# Exploring a nanobody interface with arsenate reductase

Target, arsenate reductase from *Boothiomyces macroporosus*: MRFLFLQKPTCSKCKTILAFLTEKIPNQFEAIDYNTTQLKKEKILEVISLMDKEDLDLVVRRDDFKGQVPTELNALAELLQDPLIMQRPILVDYEKKKAVVGRPLERIYDMFK

Starting nanobody (VHH): EVQLVESGGGLVQPGGSLRLSCTTSTSLLNIANMGWYRQAPGKQRELVASIFFTGTTHYADSMKGRFTISRDNARNTVFLEMNNLTTEDTAVYYCNALVWRSGGGNEDYWGQGTQVTVSS

Modelled complex:
């Protein structure tokens, strides 16, 4: 699949993006509920290694994590194994080598413009 | 400065095989996501395969099963094994490195490309 969509299905923003992706790019994405499917550290490393600074600043849910956010990728990936700390939604485009945190959702819509 | 040098391209008959190599100027394969892209005349550059610094791989759907990406970190080299080639595979093949930087803002490096021509 060209796209990977990381979601928490009970999140309203995730529901909105899932509907958008289903209409826009049917059969081109895999959706993963990272709350019920434990992501391996290696998968998290792949995803965050495709993020720019803006997305790295958004990927930790600050309401749920008050400590210092690691700047080193391995440490950040270890932190993000806790699904309460990982921000959602996230869309990965393997072809363009880009991973985006949809906060605001327009950041994901912009991937298709 | 990071430099990527591709080799192994050339002329091959349909059904043939080629192995492309990409050598990096520095030891970076443990911190870089490497990839092979290709561009046919009049077409956009497209992903062929990626190998992440973790060693995991990703293939474009159309390339799956015929092409294999691999690496040798000790030799700073990434390979693309191409089998059962057709005229549709004729393109310039580019090596790419996405080197992660602390704080984001990944650096994207490209080789100059190697021509692959599939013709009888």
């Amino acid at each position: 699949m060209r796209f990977l969509f990381l979601q928490k299905p009970t999140c309203s923003k995730c529901k909105t993006i899932l509907a958008f992706l289903t209409e826009k790019i049917p059969n081109q994405f895999e959706a993963i509920d990272y709350n019920t499917t434990q992501l391996k550290k290696e998968k998290i490393l792949e995803v965050i290694s495709l993020m720019d600074k803006e997305d790295l600043d958004l990927v930790v849910r600050r309401d749920d994590f008050k400590g210092q956010v690691p700047t080193e990728l391995n440490a950040l990936a270890e932190l993000l194994q806790d699904p309460l700390i990982m921000q959602r939604p996230i869309l990965v485009d393997y072809e363009k080598k880009k991973a985006v945190v949809g906060r605001p959702l327009e950041r994901i819509y912009d991937m298709f413009k | 400065e990071v430099q990527l040098v591709e080799s192994g391209g050339g002329l091959v008959q349909p059904g043939g095989s080629l192995r492309l190599s990409c050598t990096t100027s520095t030891s970076l394969l443990n911190i870089a996501n490497m990839g092979w892209y290709r561009q046919a005349p009049g077409k956009q550059r497209e992903l062929v395969a990626s190998i992440f610094f973790t060693g995991t791989t990703h293939y474009a759907d159309s390339m799956k099963g015929r092409f294999t990406i691999s690496r040798d970190n000790a030799r700073n080299t990434v390979f693309l094994e191409m089998n059962n080639l057709t005229t549709e595979d004729t393109a310039v093949y580019y090596c790419n490195a996405l080197v992660w930087r602390s704080g984001g803002g990944n650096e994207d490096y490209w080789g100059q490309g190697t021509q692959v021509t599939v013709s009888s």

The target site combines helical residues, including E42, L45, E46, I48, S49, L50, L56 and L73, with loop residues such as T71, Y94 and E95 and the strand residue K97. The nanobody meets it with its three binding loops, CDR1, CDR2 and CDR3, and part of its framework. Numbering is sequential along each chain and follows no antibody scheme.

All structures and outcomes here are computed rather than measured, so read each as a prediction. Each mutant is made from and compared with the baseline, the best design so far.

## 1. N106T

Binder N106, in CDR3, hydrogen-bonds to the backbone of target S49. In the model, does N106T tighten or loosen the complex?

Prediction: It loosens the complex greatly. The mutant cannot be placed reliably, so its contacts are unknown. Threonine is shorter than asparagine and may fail to reach the target backbone.

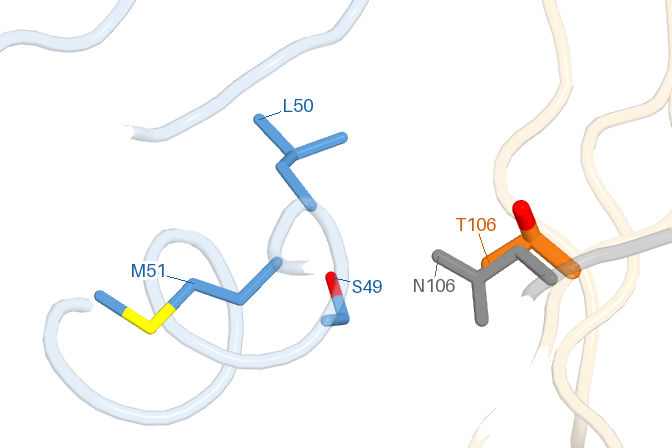
N106T near target S49, L50 and M51, with the old side chain gray, the new one orange and target residues blue. In every panel, a dashed line is a polar contact in that particular model; the text goes by what most predictions agree on, which may be fewer bonds.

## 2. G103R+N106S

In CDR3, G103 grazes target K53, while N106 bonds to the backbone of target S49. Does G103R+N106S undermine what the baseline does well?

Prediction: Yes, modelled binding weakens, and no dependable pose emerges. Serine may also be too short at 106, but the bulky arginine could share the blame.

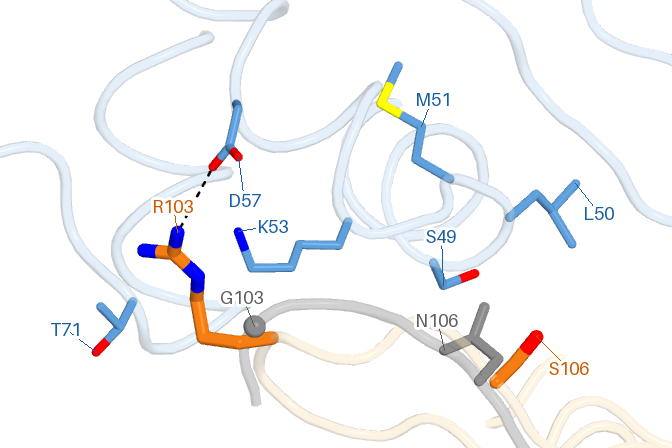
G103R+N106S beside target S49, L50, M51, K53, D57 and T71.

## 3. N33L+N106T

Both N33 in CDR1 and N106 in CDR3 hydrogen-bond to target S49. Would N33L+N106T be a step backward?

Prediction: Yes, predicted binding worsens sharply, and the binder's placement is uncertain. Leucine's side chain cannot hydrogen-bond, but N106T is already very damaging alone, so the cost of N33L is unclear.

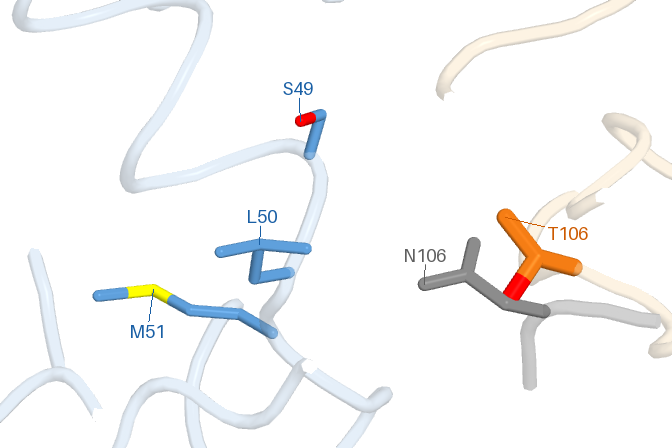
N106T, overlaid on the baseline pose, with target S49, L50 and M51.

## 4. W100M

Binder W100, in CDR3, rests against target L73. Would the W100M mutant be a stronger or a weaker candidate for binding?

Prediction: Much stronger in the model, and it becomes the baseline. M100 lies against target S49, while binder F53 loses contact with target L73. Flexible methionine may fit more easily in this setting, though the contacts do not explain so large a gain.

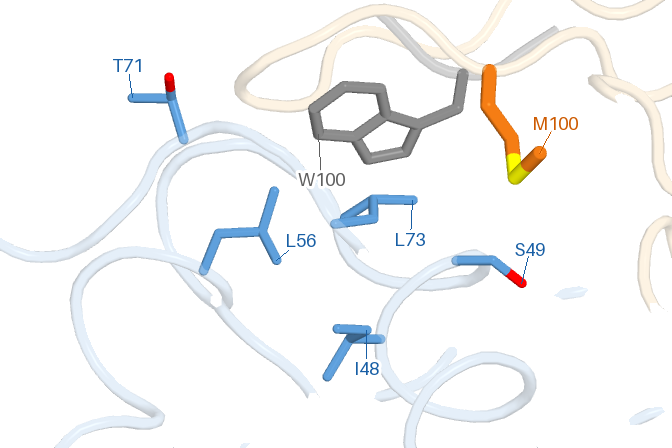
W100M among target I48, S49, L56, T71 and L73.

## 5. N33Y+F53Y

Binder N33 hydrogen-bonds to target S49, and F53 in CDR2 leans on target L45 and S49. What impact does N33Y+F53Y have on computed binding strength?

Prediction: Computed strength falls steeply, with no trustworthy pose to inspect. A ring at 33 may crowd the interface, or the added hydroxyl at 53 may be costly to bury.

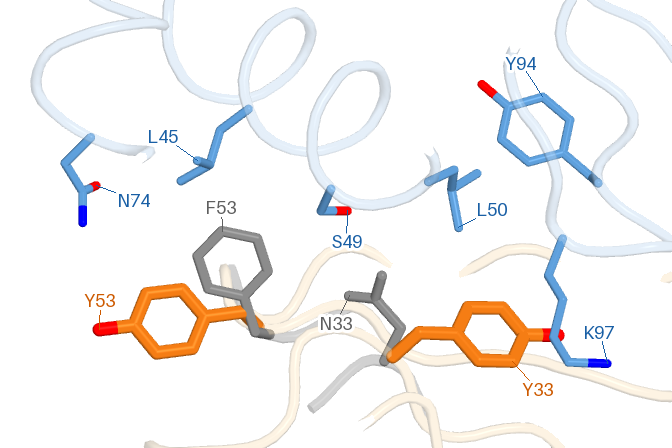
N33Y+F53Y with target L45, S49, L50, N74, Y94 and K97.

## 6. F52L+M100W

F52 in CDR2 sits against target E46, L50 and Y94, and binder M100 touches target S49. Does F52L+M100W tighten or loosen the modelled complex?

Prediction: It loosens the complex greatly, leaving the new contacts unresolved. Restoring tryptophan undoes the earlier gain, which could account for the drop. Leucine may also cover less surface than the ring at 52.

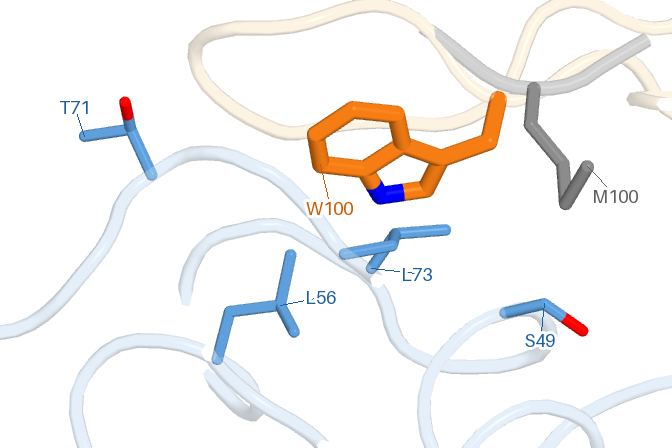
M100W beside target S49, L56, T71 and L73.

## 7. A32V+T56S

A32 in CDR1 has no consistent target contact, and T56 in CDR2 hydrogen-bonds to target E46. Does A32V+T56S undermine the baseline's interface?

Prediction: No, it improves predicted binding, and both substitutions join M100 in the baseline. V32 reaches target S49, and S56 keeps the bond to target E46. Binder N33 shifts its hydrogen bond from target S49 to K97, which it also rests against. Binder T54 trades contact with target L45 for a bond to E46, and binder M100 loses its packing against target S49. Valine's added surface and the rearranged bonds may both help, but neither substitution is tested alone.

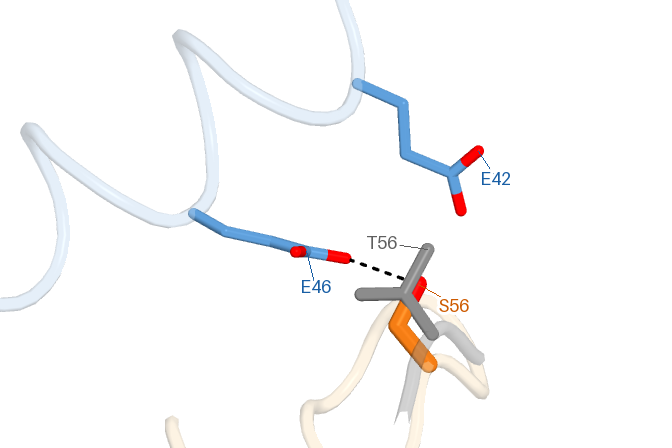
T56S next to target E42 and E46.

## 8. N96Q+M100W

In CDR3, N96 hydrogen-bonds to target K97, and M100 now only brushes target L73. Would N96Q+M100W be a step backward?

Prediction: No, a step forward in modelled binding, and this mutant becomes the baseline. Q96 keeps the bond to target K97 and also lies against it. W100 nestles among target I48, S49, L56 and L73 and hydrogen-bonds to the backbone of target T71. Tryptophan does far more here than in the starting design, suggesting that its value depends on the surrounding residues. Its share of the gain cannot be separated from glutamine's.

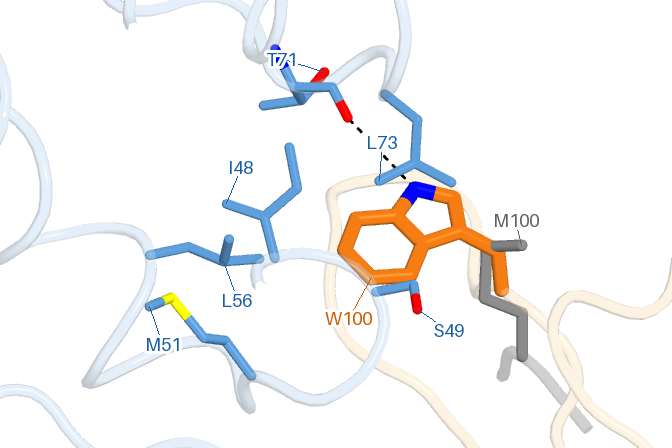
M100W with target I48, S49, M51, L56, T71 and L73.

## 9. V32I

Binder V32, in CDR1, rests on target S49. Would the V32I mutant be a stronger or a weaker candidate?

Prediction: Weaker, according to the model. I32 only skims target S49 and L50. The extra carbon may prevent the close fit that valine achieves.

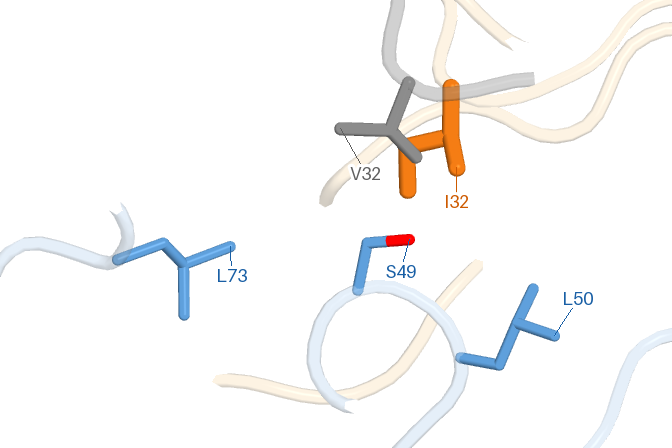
V32I near target S49, L50 and L73.

## 10. W100L+G103Q

Binder W100 contacts target I48, S49, L56 and L73 and bonds to the T71 backbone. Binder G103 grazes target K53 and T71. How does W100L+G103Q affect predicted binding strength?

Prediction: Predicted strength decreases. L100 retains only target L73, and Q103 scarcely reaches target K53. Losing tryptophan's broad ring and hydrogen-bond donor is a plausible cause in this baseline, although glutamine may contribute.

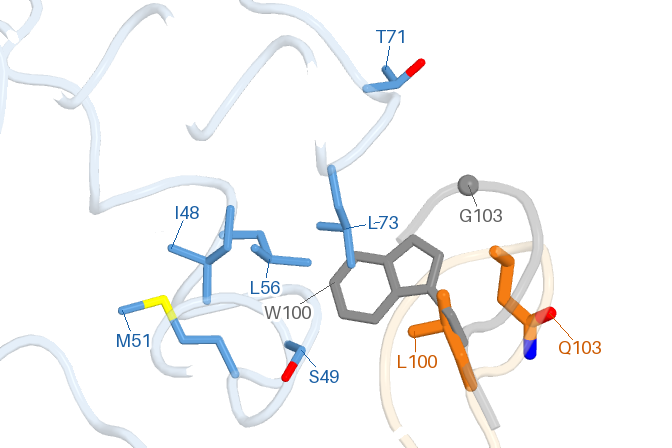
W100L+G103Q among target I48, S49, M51, L56, T71 and L73.

## 11. T54Y

T54 in CDR2 lies against target E42 and E46, hydrogen-bonding to the latter. In the model, does T54Y tighten or loosen the complex?

Prediction: It loosens the complex. Y54 settles on target L45 instead, and binder F53 loses its own contact there. The large ring seems to displace its neighbor while giving up a well-placed hydroxyl.

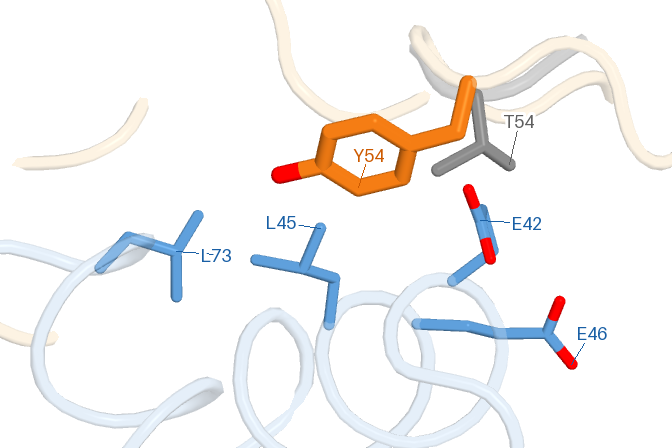
T54Y beside target E42, L45, E46 and L73.

## 12. F52M+G104K

Binder F52 spans target E46, L50 and Y94, while G104 in CDR3 lightly touches target L56 and T71. Does F52M+G104K undermine what the baseline does well?

Prediction: Yes, expected binding suffers badly. M52 keeps target E46 and L50 but loses Y94, and K104 merely brushes target K53. New hydrogen bonds from binder S102 to target T71 do not compensate. The missing ring, the loss of a flexible glycine, or both may be responsible.

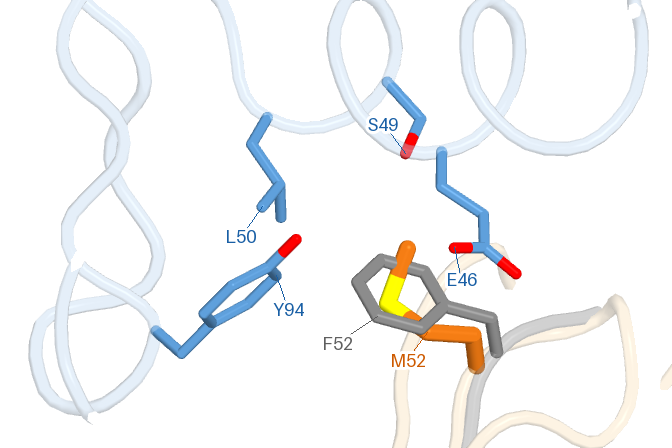
F52M with target E46, S49, L50 and Y94.

## 13. G35Q

G35 in CDR1 makes only glancing contact with target K97. Would G35Q be a step backward?

Prediction: Yes, computed binding is far worse, and the mutant has no reliable placement. Binder N33, Y37, Q96 and L98 already surround target K97, so there may be no room for another side chain.

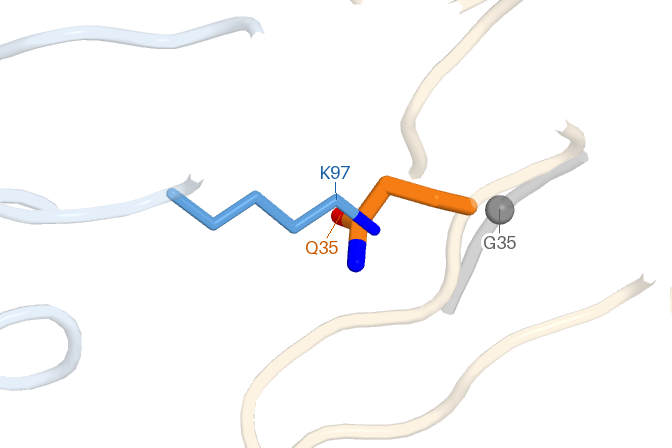
G35Q, overlaid on the baseline pose, next to target K97.

## 14. N33L+G103R

Binder N33 both touches and hydrogen-bonds to target K97, and binder G103 skims target K53 and T71. Would N33L+G103R make a stronger or a weaker candidate?

Prediction: Weaker, the model suggests. L33 still touches target K97, but the hydrogen bonds from binder positions 33 and 96 disappear. Target K97 gains a hydrogen bond from binder Y37 and a salt bridge with binder D108, while R103 leans on target T71. These additions may not repay the lost amide bonds, or arginine may carry its own cost.

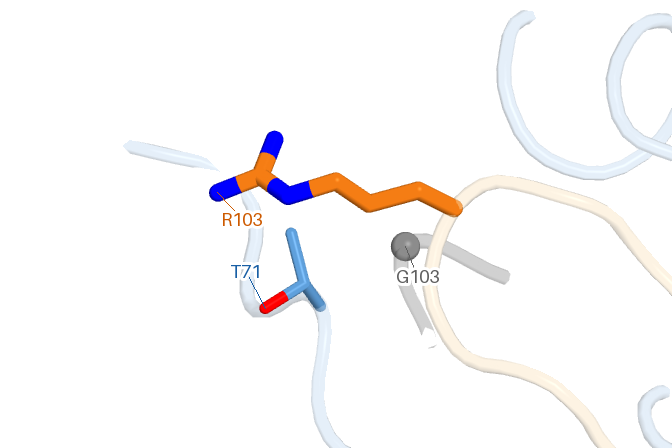
G103R beside target T71.

## 15. G104A+N106H

In CDR3, G104 grazes target L56 and T71, and N106 bonds to the backbone of target S49. What does G104A+N106H do to modelled binding strength?

Prediction: Modelled strength decreases. H106 preserves the backbone bond and adds contacts with target L50 and M51, while A104 makes no lasting contact. Binder W100, however, loses its packing against target S49 and L73. Either substitution may reshape the loop at tryptophan's expense.

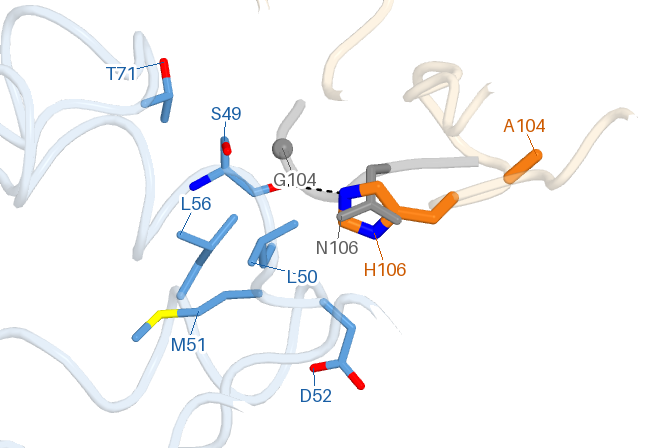
G104A+N106H with target S49, L50, M51, D52, L56 and T71.

## 16. S50R+F52E

In CDR2, S50 just reaches target K97, and F52 covers target E46, L50 and Y94. Does S50R+F52E tighten or loosen the computed complex?

Prediction: It loosens the complex greatly, and no credible pose remains. Glutamate would replace a hydrophobic ring with negative charge near target E46, and arginine would bring positive charge near target K97. Repulsion at either spot could explain the loss.

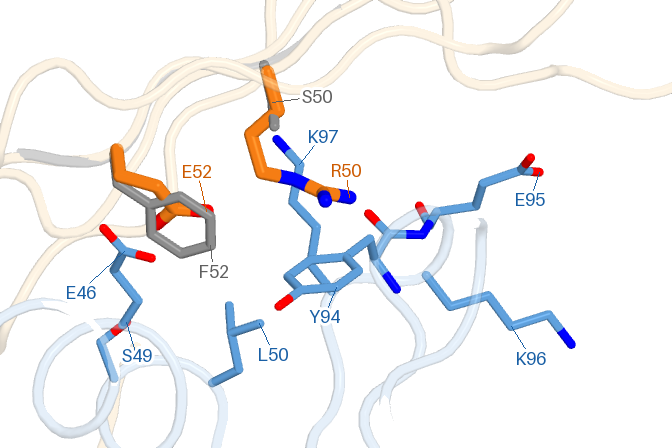
S50R+F52E, overlaid on the baseline pose, with target E46, L50, Y94, E95 and K97.

## 17. N33T

Binder N33, in CDR1, lies against target K97 and hydrogen-bonds to it. Does N33T undermine the baseline's interface?

Prediction: Yes, predicted binding weakens. T33 keeps both interactions, and binder S50 adds a bond to target K97. Yet binder Y37 and Q96 no longer sit snugly against that lysine, and W100 loses target L56. The branched side chain may disturb the wider fit even while its own contacts survive.

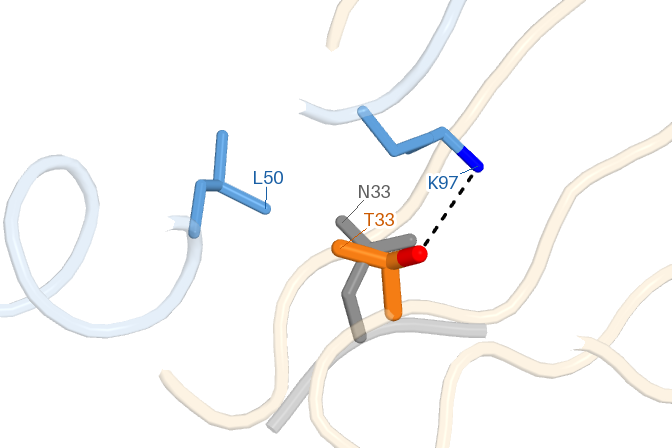
N33T near target L50 and K97.

## What this target wants from a binder

The best design is mutant 8: EVQLVESGGGLVQPGGSLRLSCTTSTSLLNIVNMGWYRQAPGKQRELVASIFFTGSTHYADSMKGRFTISRDNARNTVFLEMNNLTTEDTAVYYCQALVWRSGGGNEDYWGQGTQVTVSS

It carries A32V+T56S+N96Q, with position 100 back to its original tryptophan. Its predicted binding is far better than that of the starting nanobody, and its interface is modelled with confidence.

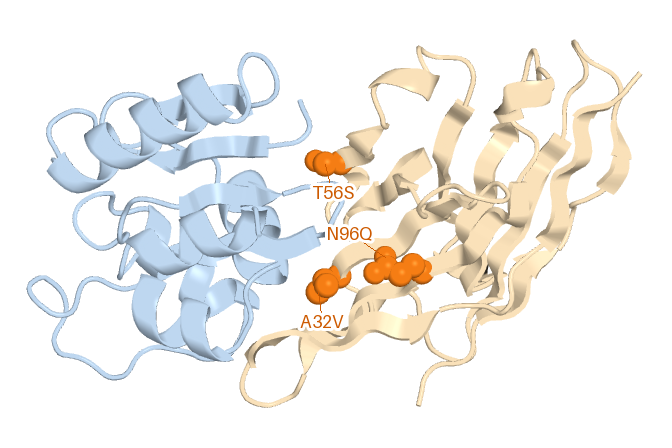
The whole final complex, with the target pale blue, the binder pale orange and side chains that differ from the start as orange spheres.

Around target K97, the predictions favor amides that offer both hydrogen bonds and close packing: binder N33 and Q96, supported by Y37 and L98. Binder Y37 and L47 also engage target E95.

In CDR2, they favor aromatic F52 across target E46, L50 and Y94, with F53 on target L45 and H58 on target Y94. The small hydroxyl residues T54 and S56 suit target E46.

At target S49, they favor compact V32 and the backbone bond made by binder N106. W100 covers target I48, S49, L56 and L73 in the final setting, although methionine is preferred in the starting one, so this position is worth retesting whenever others change.

The predictions argue against extra bulk at binder positions 32, 35 and 54 and against threonine at 33 or 106. Mutants that replace F52, G103 or G104, or bring like charges together, also fare worse, though that evidence comes only from paired substitutions. Avoid buying a new contact at the cost of established packing elsewhere.